# Mutating a minibinder against a Streptomyces protein

The target was putative lysine-rich arabinogalactan protein 19 from an unclassified Streptomyces: MDGADADPVALARLLELAVAALHETRPEQLWSLAFTELLDALDADLAVRKAEEWSPGEGTVRLWTPEGPAHHLLGPEQLDVIRTGYPFVDHYVAGHPLEPLTARATAGAHAWRHAAPAGQLRDALGSTDILGLPLPRPEKGAIHGCLLHRTGRRPFTPAHLAYARRAQPVIAAVEAHAAHLRAWRTTPGGPEAATVREERAAALGLTPREITVLALLAEARTASAIAQRLGISPRTVHRHLAHLYRKFGTRDRLATVLRARETGVL

The starting design was a 76-residue minibinder: GNKKFAKELKEKAQKEFDEMAKKATEEQREELRMVLDKLNDALDALAETDDPEEARRLKRKALRIYRLLRFLISGV

Predicted complex (target, then binder):
Amino acid sequence: MDGADADPVALARLLELAVAALHETRPEQLWSLAFTELLDALDADLAVRKAEEWSPGEGTVRLWTPEGPAHHLLGPEQLDVIRTGYPFVDHYVAGHPLEPLTARATAGAHAWRHAAPAGQLRDALGSTDILGLPLPRPEKGAIHGCLLHRTGRRPFTPAHLAYARRAQPVIAAVEAHAAHLRAWRTTPGGPEAATVREERAAALGLTPREITVLALLAEARTASAIAQRLGISPRTVHRHLAHLYRKFGTRDRLATVLRARETGVL
Amino acid sequence: GNKKFAKELKEKAQKEFDEMAKKATEEQREELRMVLDKLNDALDALAETDDPEEARRLKRKALRIYRLLRFLISGV
């Protein structure tokens, strides 16, 4: 695992990611490919990406574990813990090169160990080392990227940092490709309109089953009729309805359908 | 051993889940049940493996899922 330029395993992994990414046409699934690779190659426990332009306390957060995406499980308090207090923005705004670094290397090992955010992440999630993988933006003053966490007092190694430096341009290309696909798919008037609705539903954290139930609810079907159509129990349908109500912030079917139309999911 | 660790963590996680369930909505219970199920799957695999490398990986996975579960429970 010596030397980033000479590590054939790292290069093969990144080539496989690049080839898979070229075949993927759905932006959110493209990011799932990228984070599955990053989590595996870095033997990391959690990956975080801000999906839009962000400020502290704002912007959507995307979250992956080795078991899959997890951002749909987070409440506001949990989001605040995950998205604030990192030293990376200050480091890069100070003019340092946009290269992957750990929080310890960025802030100083002693300073970071005793920083309140480091303690909060350790206590909440067992996170003991954090790697920042910055991505350039064309906009002046904007810094964004991905964060990877390891737990269990397992620091990121020099080999992990070397991999991250090689991965960085591939992840930047994935970001550019996802943005291009998203722009192309919003072209009016085709089967892509249904796909855009699916992407909006995914951004709200709706499962495929919840999307199906929502569509049937919009057709004015009763819970029993939905259950019969889908081959599941009415109790299971009510569970899906409860999840829909929570995700839309509503308390009944009419409000939910109206909110879904307002947000473009329907 | 691995079986003892798995048994103790399953019991601890279940107890914490049950305490949260008393004040949680039906929706919160269902979502957190799914996380608990993933934890229990990892712990069951840990209890059955005799490969030391796999056991270490599964123990790390279980602890990660358990800490995530506790983090989510704290939001209830």
């Amino acid at each position: 695992m010596d030397g980033a330029d000479a590590d054939p395993v790292a290069l093969a992994r990144l080539l496989e990611l690049a080839v898979a990414a070229l075949h993927e046409t759905r932006p959110e699934q493209l990011w799932s490919l990228a984070f599955t690779e990053l989590l595996d190659a870095l033997d990391a426990d959690l990956a975080v990406r801000k999906a839009e332009e962000w400020s502290p306390g704002e912007g959507t957060v995307r979250l992956w574990t080795p078991e899959g995406p997890a951002h749909h499980l987070l409440g506001p308090e949990q989001l605040d813990v995950i998205r604030t207090g990192y030293p990376f923005v200050d480091h890069y705004v100070a003019g340092h090169p946009l290269e992957p670094l750990t929080a310890r290397a960025t802030a100083g090992a002693h300073a970071w160990r005793h920083a309140a955010p480091a303690g909060q992440l350790r206590d909440a999630l067992g996170s003991t080392d954090i790697l920042g993988l910055p991505l350039p933006r064309p906009e002046k003053g904007a810094i964004h990227g991905c964060l990877l966490h390891r737990t269990g007092r397992r620091p990121f190694t020099p080999a992990h940092l070397a991999y991250a430096r090689r991965a960085q341009p591939v992840i930047a290309a994935v970001e550019a490709h996802a943005a291009h696909l998203r722009a192309w798919r919003t072209t009016p008037g085709g089967p892509e309109a249904a796909t855009v609705r699916e992407e909006r539903a995914a951004a709200l954290g709706l499962t495929p089953r919840e999307i199906t139930v929502l569509a049937l609810l919009a057709e004015a079907r009763t819970a029993s009729a939905i259950a019969q159509r889908l081959g599941i129990s009415p109790r299971t349908v009510h569970r899906h309805l409860a999840h829909l109500y929570r995700k839309f912030g509503t308390r009944d079917r009419l409000a939910t359908v109206l909110r879904a139309r307002e947000t473009g999911v329907l | 051993g691995n079986k003892k660790f798995a048994k103790e963590l399953k019991e601890k996680a279940q107890k914490e889940f049950d305490e949260m369930a008393k004040k949680a909505t039906e929706e919160q219970r269902e979502e957190l049940r799914m996380v608990l199920d993933k934890l229990n799957d990892a712990l069951d695999a840990l209890a059955e493996t005799d490969d030391p490398e796999e056991a270490r990986r599964l123990k790390r996975k279980a602890l990660r899922i358990y800490r995530l579960l506790r983090f989510l429970i704290s939001g209830v």

The site on the target combined an acidic patch (Asp43, Asp45, Glu67), a loop spanning Pro66 to Gly75, and a largely nonpolar surface (Val81, Ile82, Ala124, Leu125) beside Gln78. The binder faced it with its second and third helices. All structures and binding outcomes were computed from modelled interfaces, not measured.

1. With tyrosine in place of the binder's Arg64, the predicted interaction suffered greatly. This third-helix arginine had packed against the target's Asp45 and Pro66 and formed salt bridges to Asp45 and Glu67. The variant could not be placed reliably, probably because a neutral ring cannot pair with those charges.

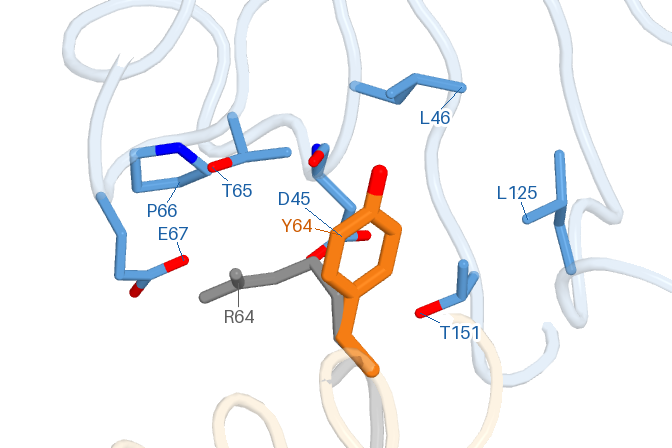
Tyrosine (orange) in place of Arg64 (gray), overlaid on the earlier pose near target Asp45, Pro66 and Glu67 (blue). Throughout, dashed lines are the polar contacts of just the one model drawn; the text follows the consensus of the predictions, so the two can differ.

2. According to the structural model, histidine in place of the binder's Arg64 sharply decreased binding. Again no dependable arrangement emerged. Histidine is shorter than arginine and mostly uncharged at neutral pH, so it presumably could not bridge the target's two carboxylates. The starting design remained the running best.

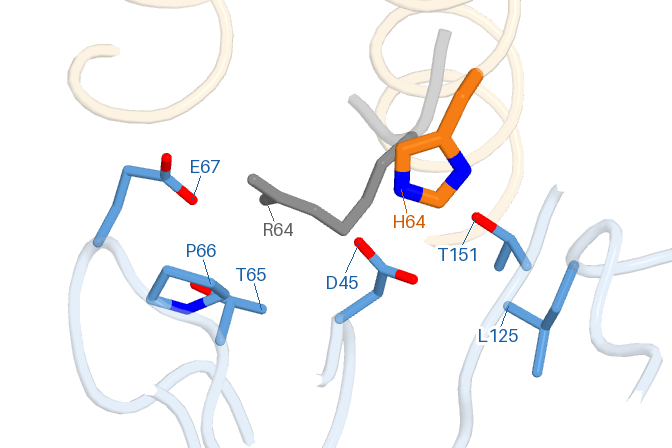
Histidine in place of Arg64, near target Asp45, Pro66 and Glu67.

3. With tyrosine in place of its Glu30, the binder was predicted to hold the target more tightly than the running best did. Neither side chain at this second-helix position touched the target consistently, so the contacts did not explain the gain. The mutation was carried forward.

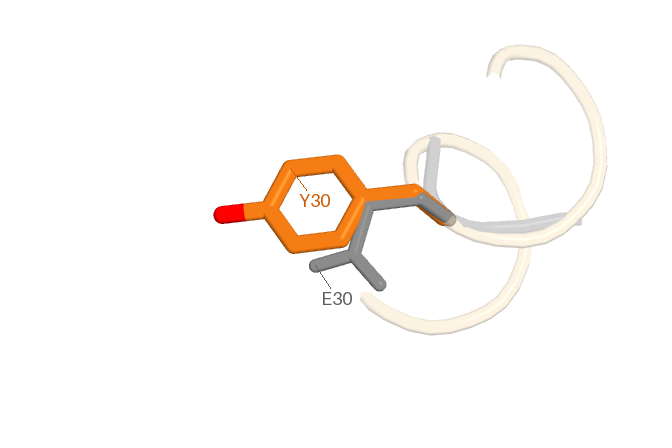
Tyrosine in place of Glu30, with no target residue close enough to draw.

4. Alanine in place of the binder's Gly75 seemed to leave predicted affinity intact. Near the end of the third helix, glycine had only grazed the target's Gln78, whereas alanine rested against it. One added methyl group apparently mattered little, and the mutation was set aside.

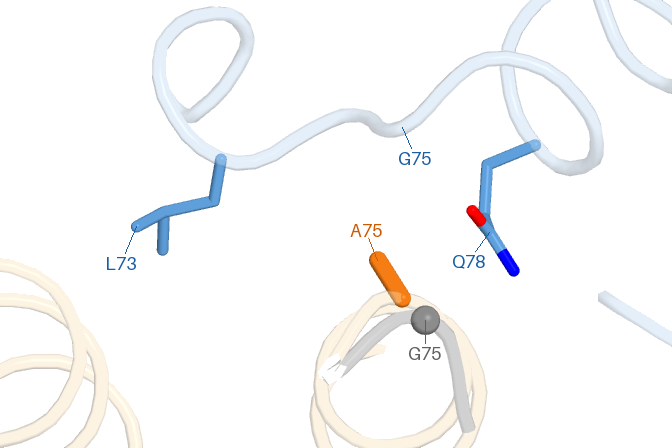
Alanine in place of binder Gly75, near target Leu73, Gly75 and Gln78.

5. For tyrosine in place of Arg64, now in the binder carrying Tyr30, computed affinity declined steeply. As in round 1, a residue that paired with the target's Asp45 and Glu67 was removed and the binder's placement became uncertain. Tyr30 did not compensate, and arginine stayed.

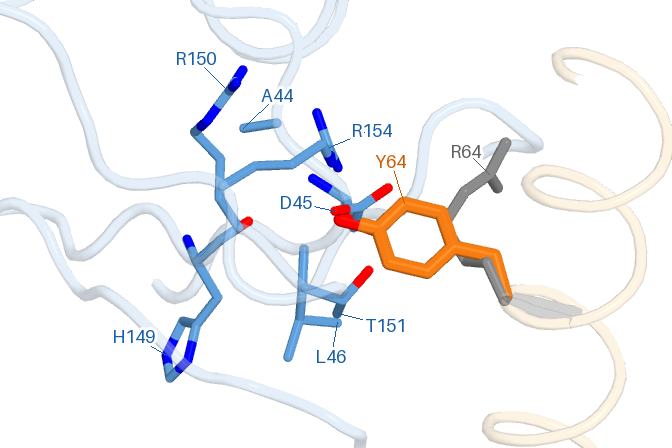
Tyrosine in place of Arg64, overlaid on the earlier pose near target Asp45, Thr151 and Arg154.

6. The binder received tryptophan in place of Val35, methionine in place of Ile73 and alanine in place of Gly75, and the predicted interaction benefited greatly. On the second helix, valine had scarcely reached the target's Leu73, while the larger tryptophan lay against the target loop at Glu67, Gly68 and Ala70. Binder position 73 made no lasting contact before or after. Alanine met the target's Leu74 and Gln78, and the binder's Lys61 replaced its Lys38 in packing against target Glu67. The broad indole ring was a plausible contributor, but the round did not separate the mutations. All three entered the running best.

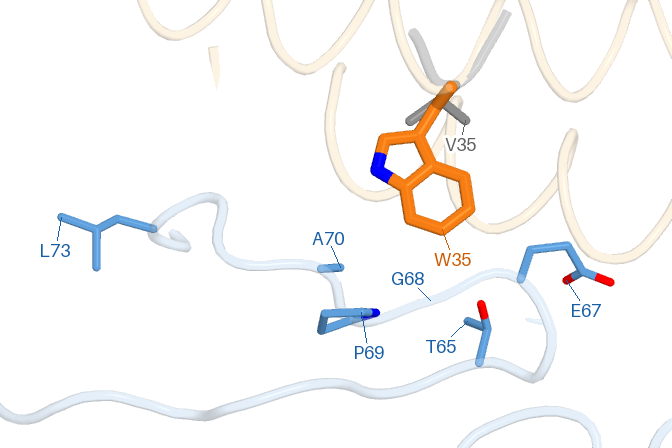
Tryptophan in place of Val35, near target Glu67, Gly68 and Ala70.

7. In the model, isoleucine in place of the binder's Trp35 decreased binding. Isoleucine gave up the ring's contacts with target Glu67, Gly68 and Ala70 and merely brushed Leu73. Among other adjustments, the binder's Arg60 lost its salt bridge to target Asp43. Hydrophobicity without the ring's reach appeared insufficient, and tryptophan was retained.

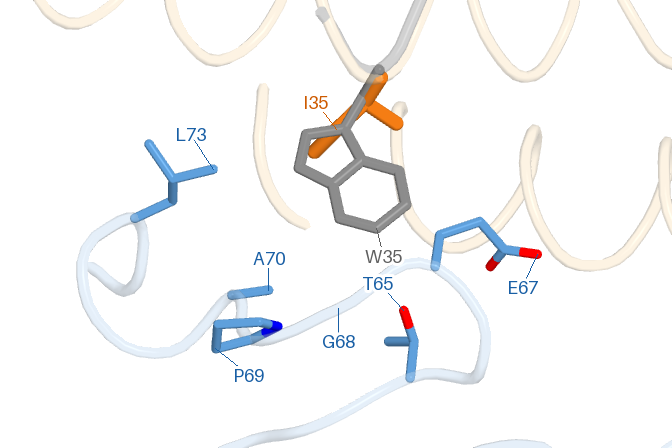
Isoleucine in place of Trp35, near target Glu67, Ala70 and Leu73.

8. With glutamate in place of its Trp35, the binder was expected to grip more loosely than the running best. The binder shifted, glutamate settled against target His72, and the binder's Lys38 lost a hydrogen bond to the backbone of target Glu67. Both smaller replacements had now fared worse, suggesting that the loop favored a broad surface. Trp35 stayed.

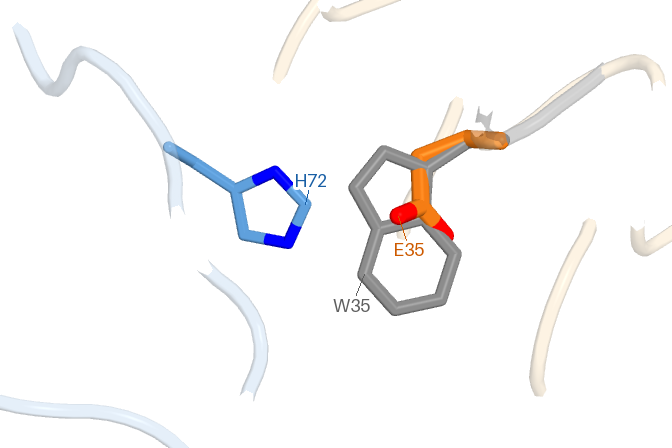
Glutamate in place of Trp35, beside target His72.

9. Serine in place of the binder's Ala75 seemed to enhance predicted affinity. It preserved the packing against target Leu74 and Gln78 and added a hydrogen bond to Gln78. Pairing a small hydroxyl with that amide probably outweighed the lost contact between binder Phe71 and target Ile82. This variant became the running best.

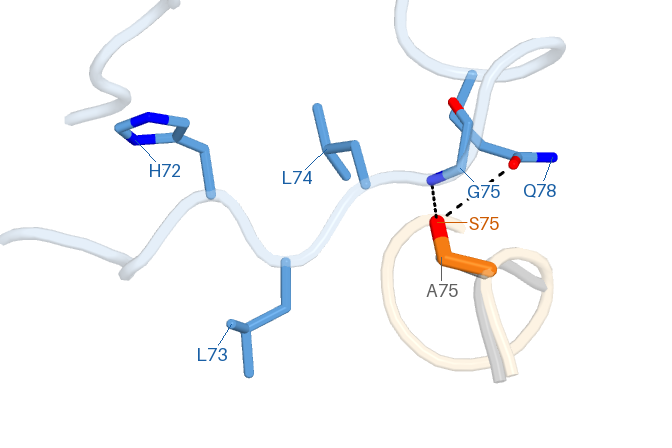
Serine in place of Ala75, near target Leu74 and Gln78.

10. For glutamine in place of the binder's Lys38, computed affinity held roughly steady. The second-helix lysine had donated a hydrogen bond to the backbone of target Glu67, which glutamine hardly touched. That bond apparently contributed little, and the running best was unchanged.

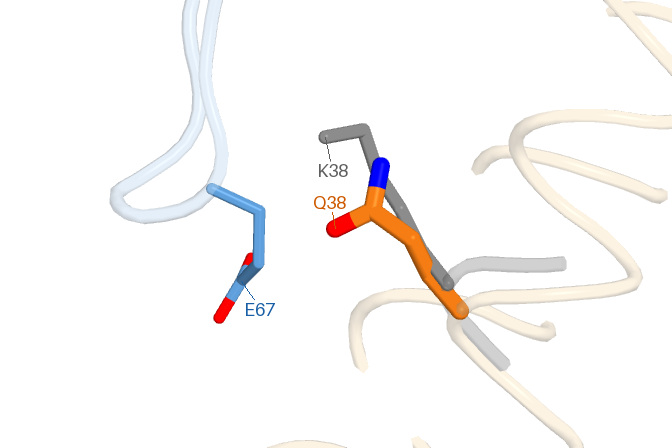
Glutamine in place of Lys38, beside target Glu67.

11. With leucine in place of the binder's Lys61, the modelled interaction suffered badly. This third-helix lysine had leaned on target Glu67, whereas leucine made only glancing contact. Although lysine formed no salt bridge, its positive charge may have suited the acidic patch. New contacts elsewhere, including a hydrogen bond from binder Glu31 to target His72, did not compensate, and lysine was kept.

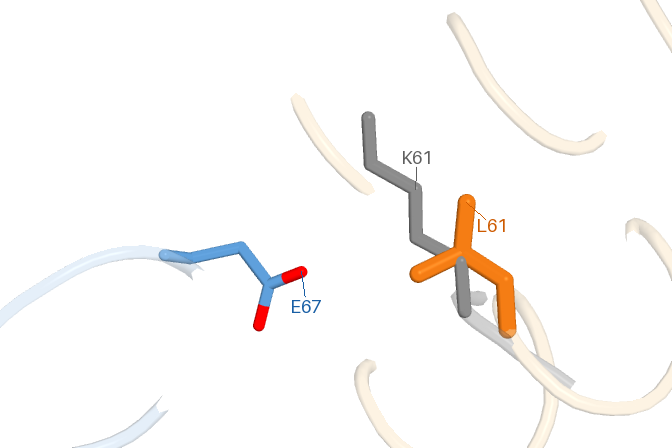
Leucine in place of Lys61, beside target Glu67.

12. According to the model, alanine in place of the binder's Arg60, isoleucine in place of Arg64 and leucine in place of Ser74 together decreased binding greatly. These third-helix mutations removed salt bridges to target Asp43, Asp45 and Glu67 and a hydrogen bond to Gln78. Isoleucine still touched target Asp45, and alanine ended a close approach of like charges at target Arg154. The lost polar pairings probably dominated, though no single mutation could be blamed. None was kept.

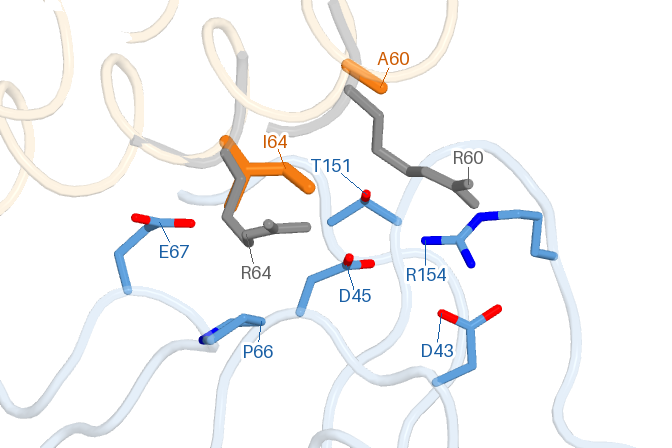
Isoleucine in place of Arg64 and alanine in place of Arg60, near target Asp43, Asp45, Glu67 and Arg154.

13. Given arginine in place of its Leu68, asparagine in place of Phe71 and alanine in place of Ser74, the binder was predicted to hold on far more loosely than the running best. Leucine had lightly touched target Leu63, Thr65 and Ala70; phenylalanine had covered target Leu74, Gln78, Ala124 and Leu125; and serine had hydrogen-bonded to that glutamine. Polar replacements may have suited the nonpolar surface poorly, but without a trustworthy pose the cause remained uncertain. The set was discarded.

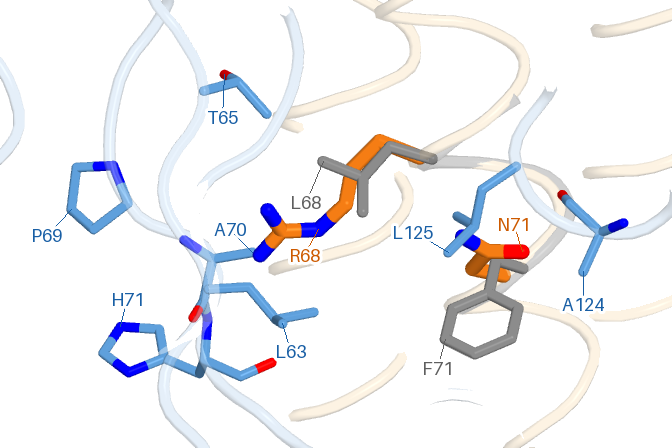
Asparagine in place of Phe71 and arginine in place of Leu68, overlaid on the earlier pose near target Leu63, Ala70 and Leu125.

14. Tyrosine in place of the binder's Leu68 seemed to diminish predicted affinity severely. Where leucine had made only light contact, tyrosine pressed against target Ala70 and hydrogen-bonded to its backbone. Meanwhile, binder Trp35 lost contact with target Gly68. The bulkier residue may have disturbed the fit along the loop despite its new bond, and leucine remained.

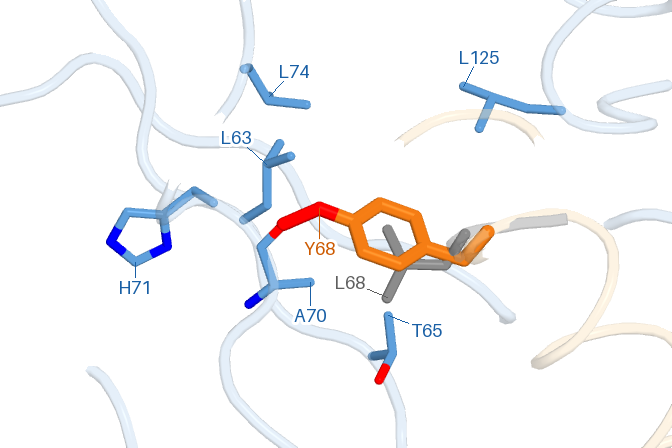
Tyrosine in place of Leu68, near target Leu63, Thr65 and Ala70.

15. For the binder with glutamine in place of Glu31 and asparagine in place of both Phe71 and Ser75, computed affinity declined. Position 31, on the second helix, moved its hydrogen bond from the backbone of target His71 to His72. The binder's Asn75 still bonded to target Gln78. Its Asn71 bonded to the backbone of target Ala124 but lacked phenylalanine's packing against Leu74 and Leu125. Reduced nonpolar burial was a likely cause, although it was not isolated. The running best stood.

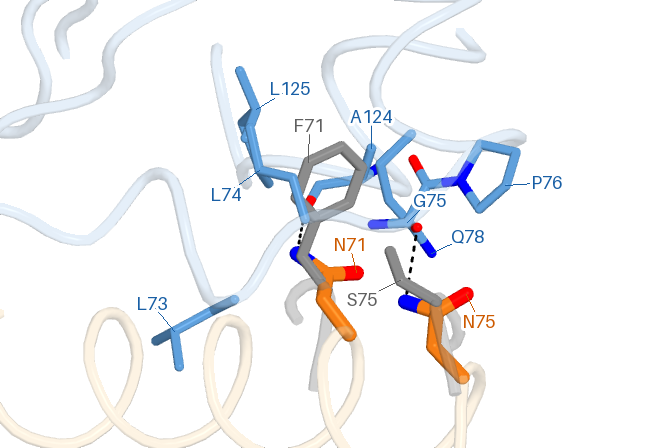
Asparagine in place of both Phe71 and Ser75, near target Gly75, Gln78 and Ala124.

16. With tryptophan in place of the binder's Phe71, the predicted interaction suffered. Tryptophan kept all of phenylalanine's partners and added target Ile82, while binder Glu31 lost its hydrogen bond to the backbone of target His71. The larger ring may have strained the fit elsewhere, since its own contacts did not explain the decline. Phenylalanine was retained.

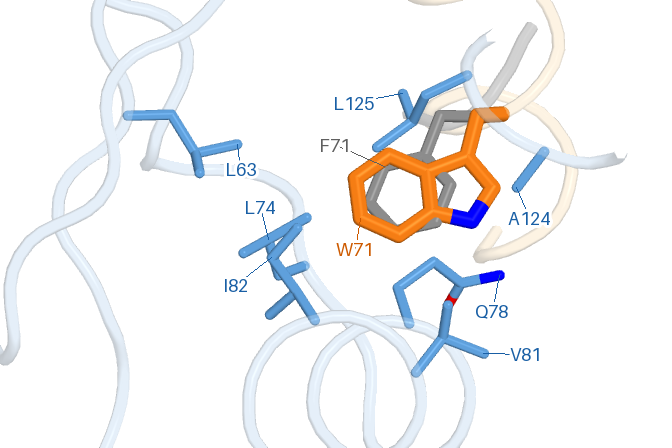
Tryptophan in place of Phe71, near target Leu74, Ile82 and Leu125.

The best design overall came from round 9, carried Tyr30, Trp35, Met73 and Ser75, and was predicted to bind far better than the start through a confidently modelled interface: GNKKFAKELKEKAQKEFDEMAKKATEEQRYELRMWLDKLNDALDALAETDDPEEARRLKRKALRIYRLLRFLMSSV

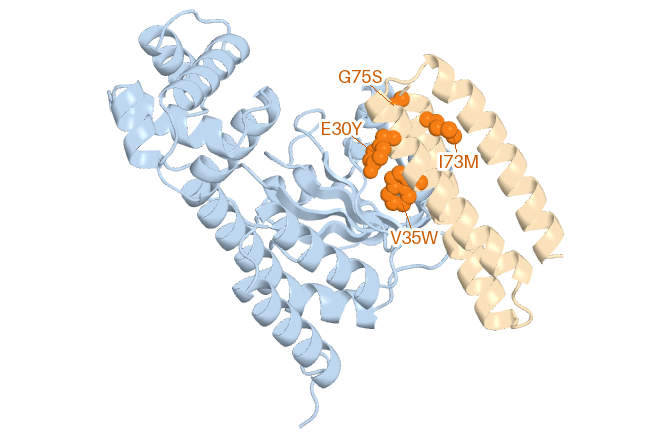
The final complex, with the target pale blue, the binder pale orange and side chains that differ from the start as orange spheres.

Against this target, the predictions favored positive charge facing the acidic patch. The binder's Arg64 bridged target Asp45 and Glu67, its Lys61 lay against that glutamate, and its Arg60, never mutated alone, paired with target Asp43. They also favored aromatic rings sized to their surfaces: tryptophan at binder position 35 for the loop, and phenylalanine at 71 for the nonpolar patch. Serines at binder positions 74 and 75 supplied hydrogen bonds to target Gln78, with only the latter tested alone, while the benefit of binder Tyr30 remained unexplained. The changes to avoid in the binder were neutral replacements at 61 or 64, smaller residues at 35, and added bulk at 68 or 71, even when that bulk made new contacts.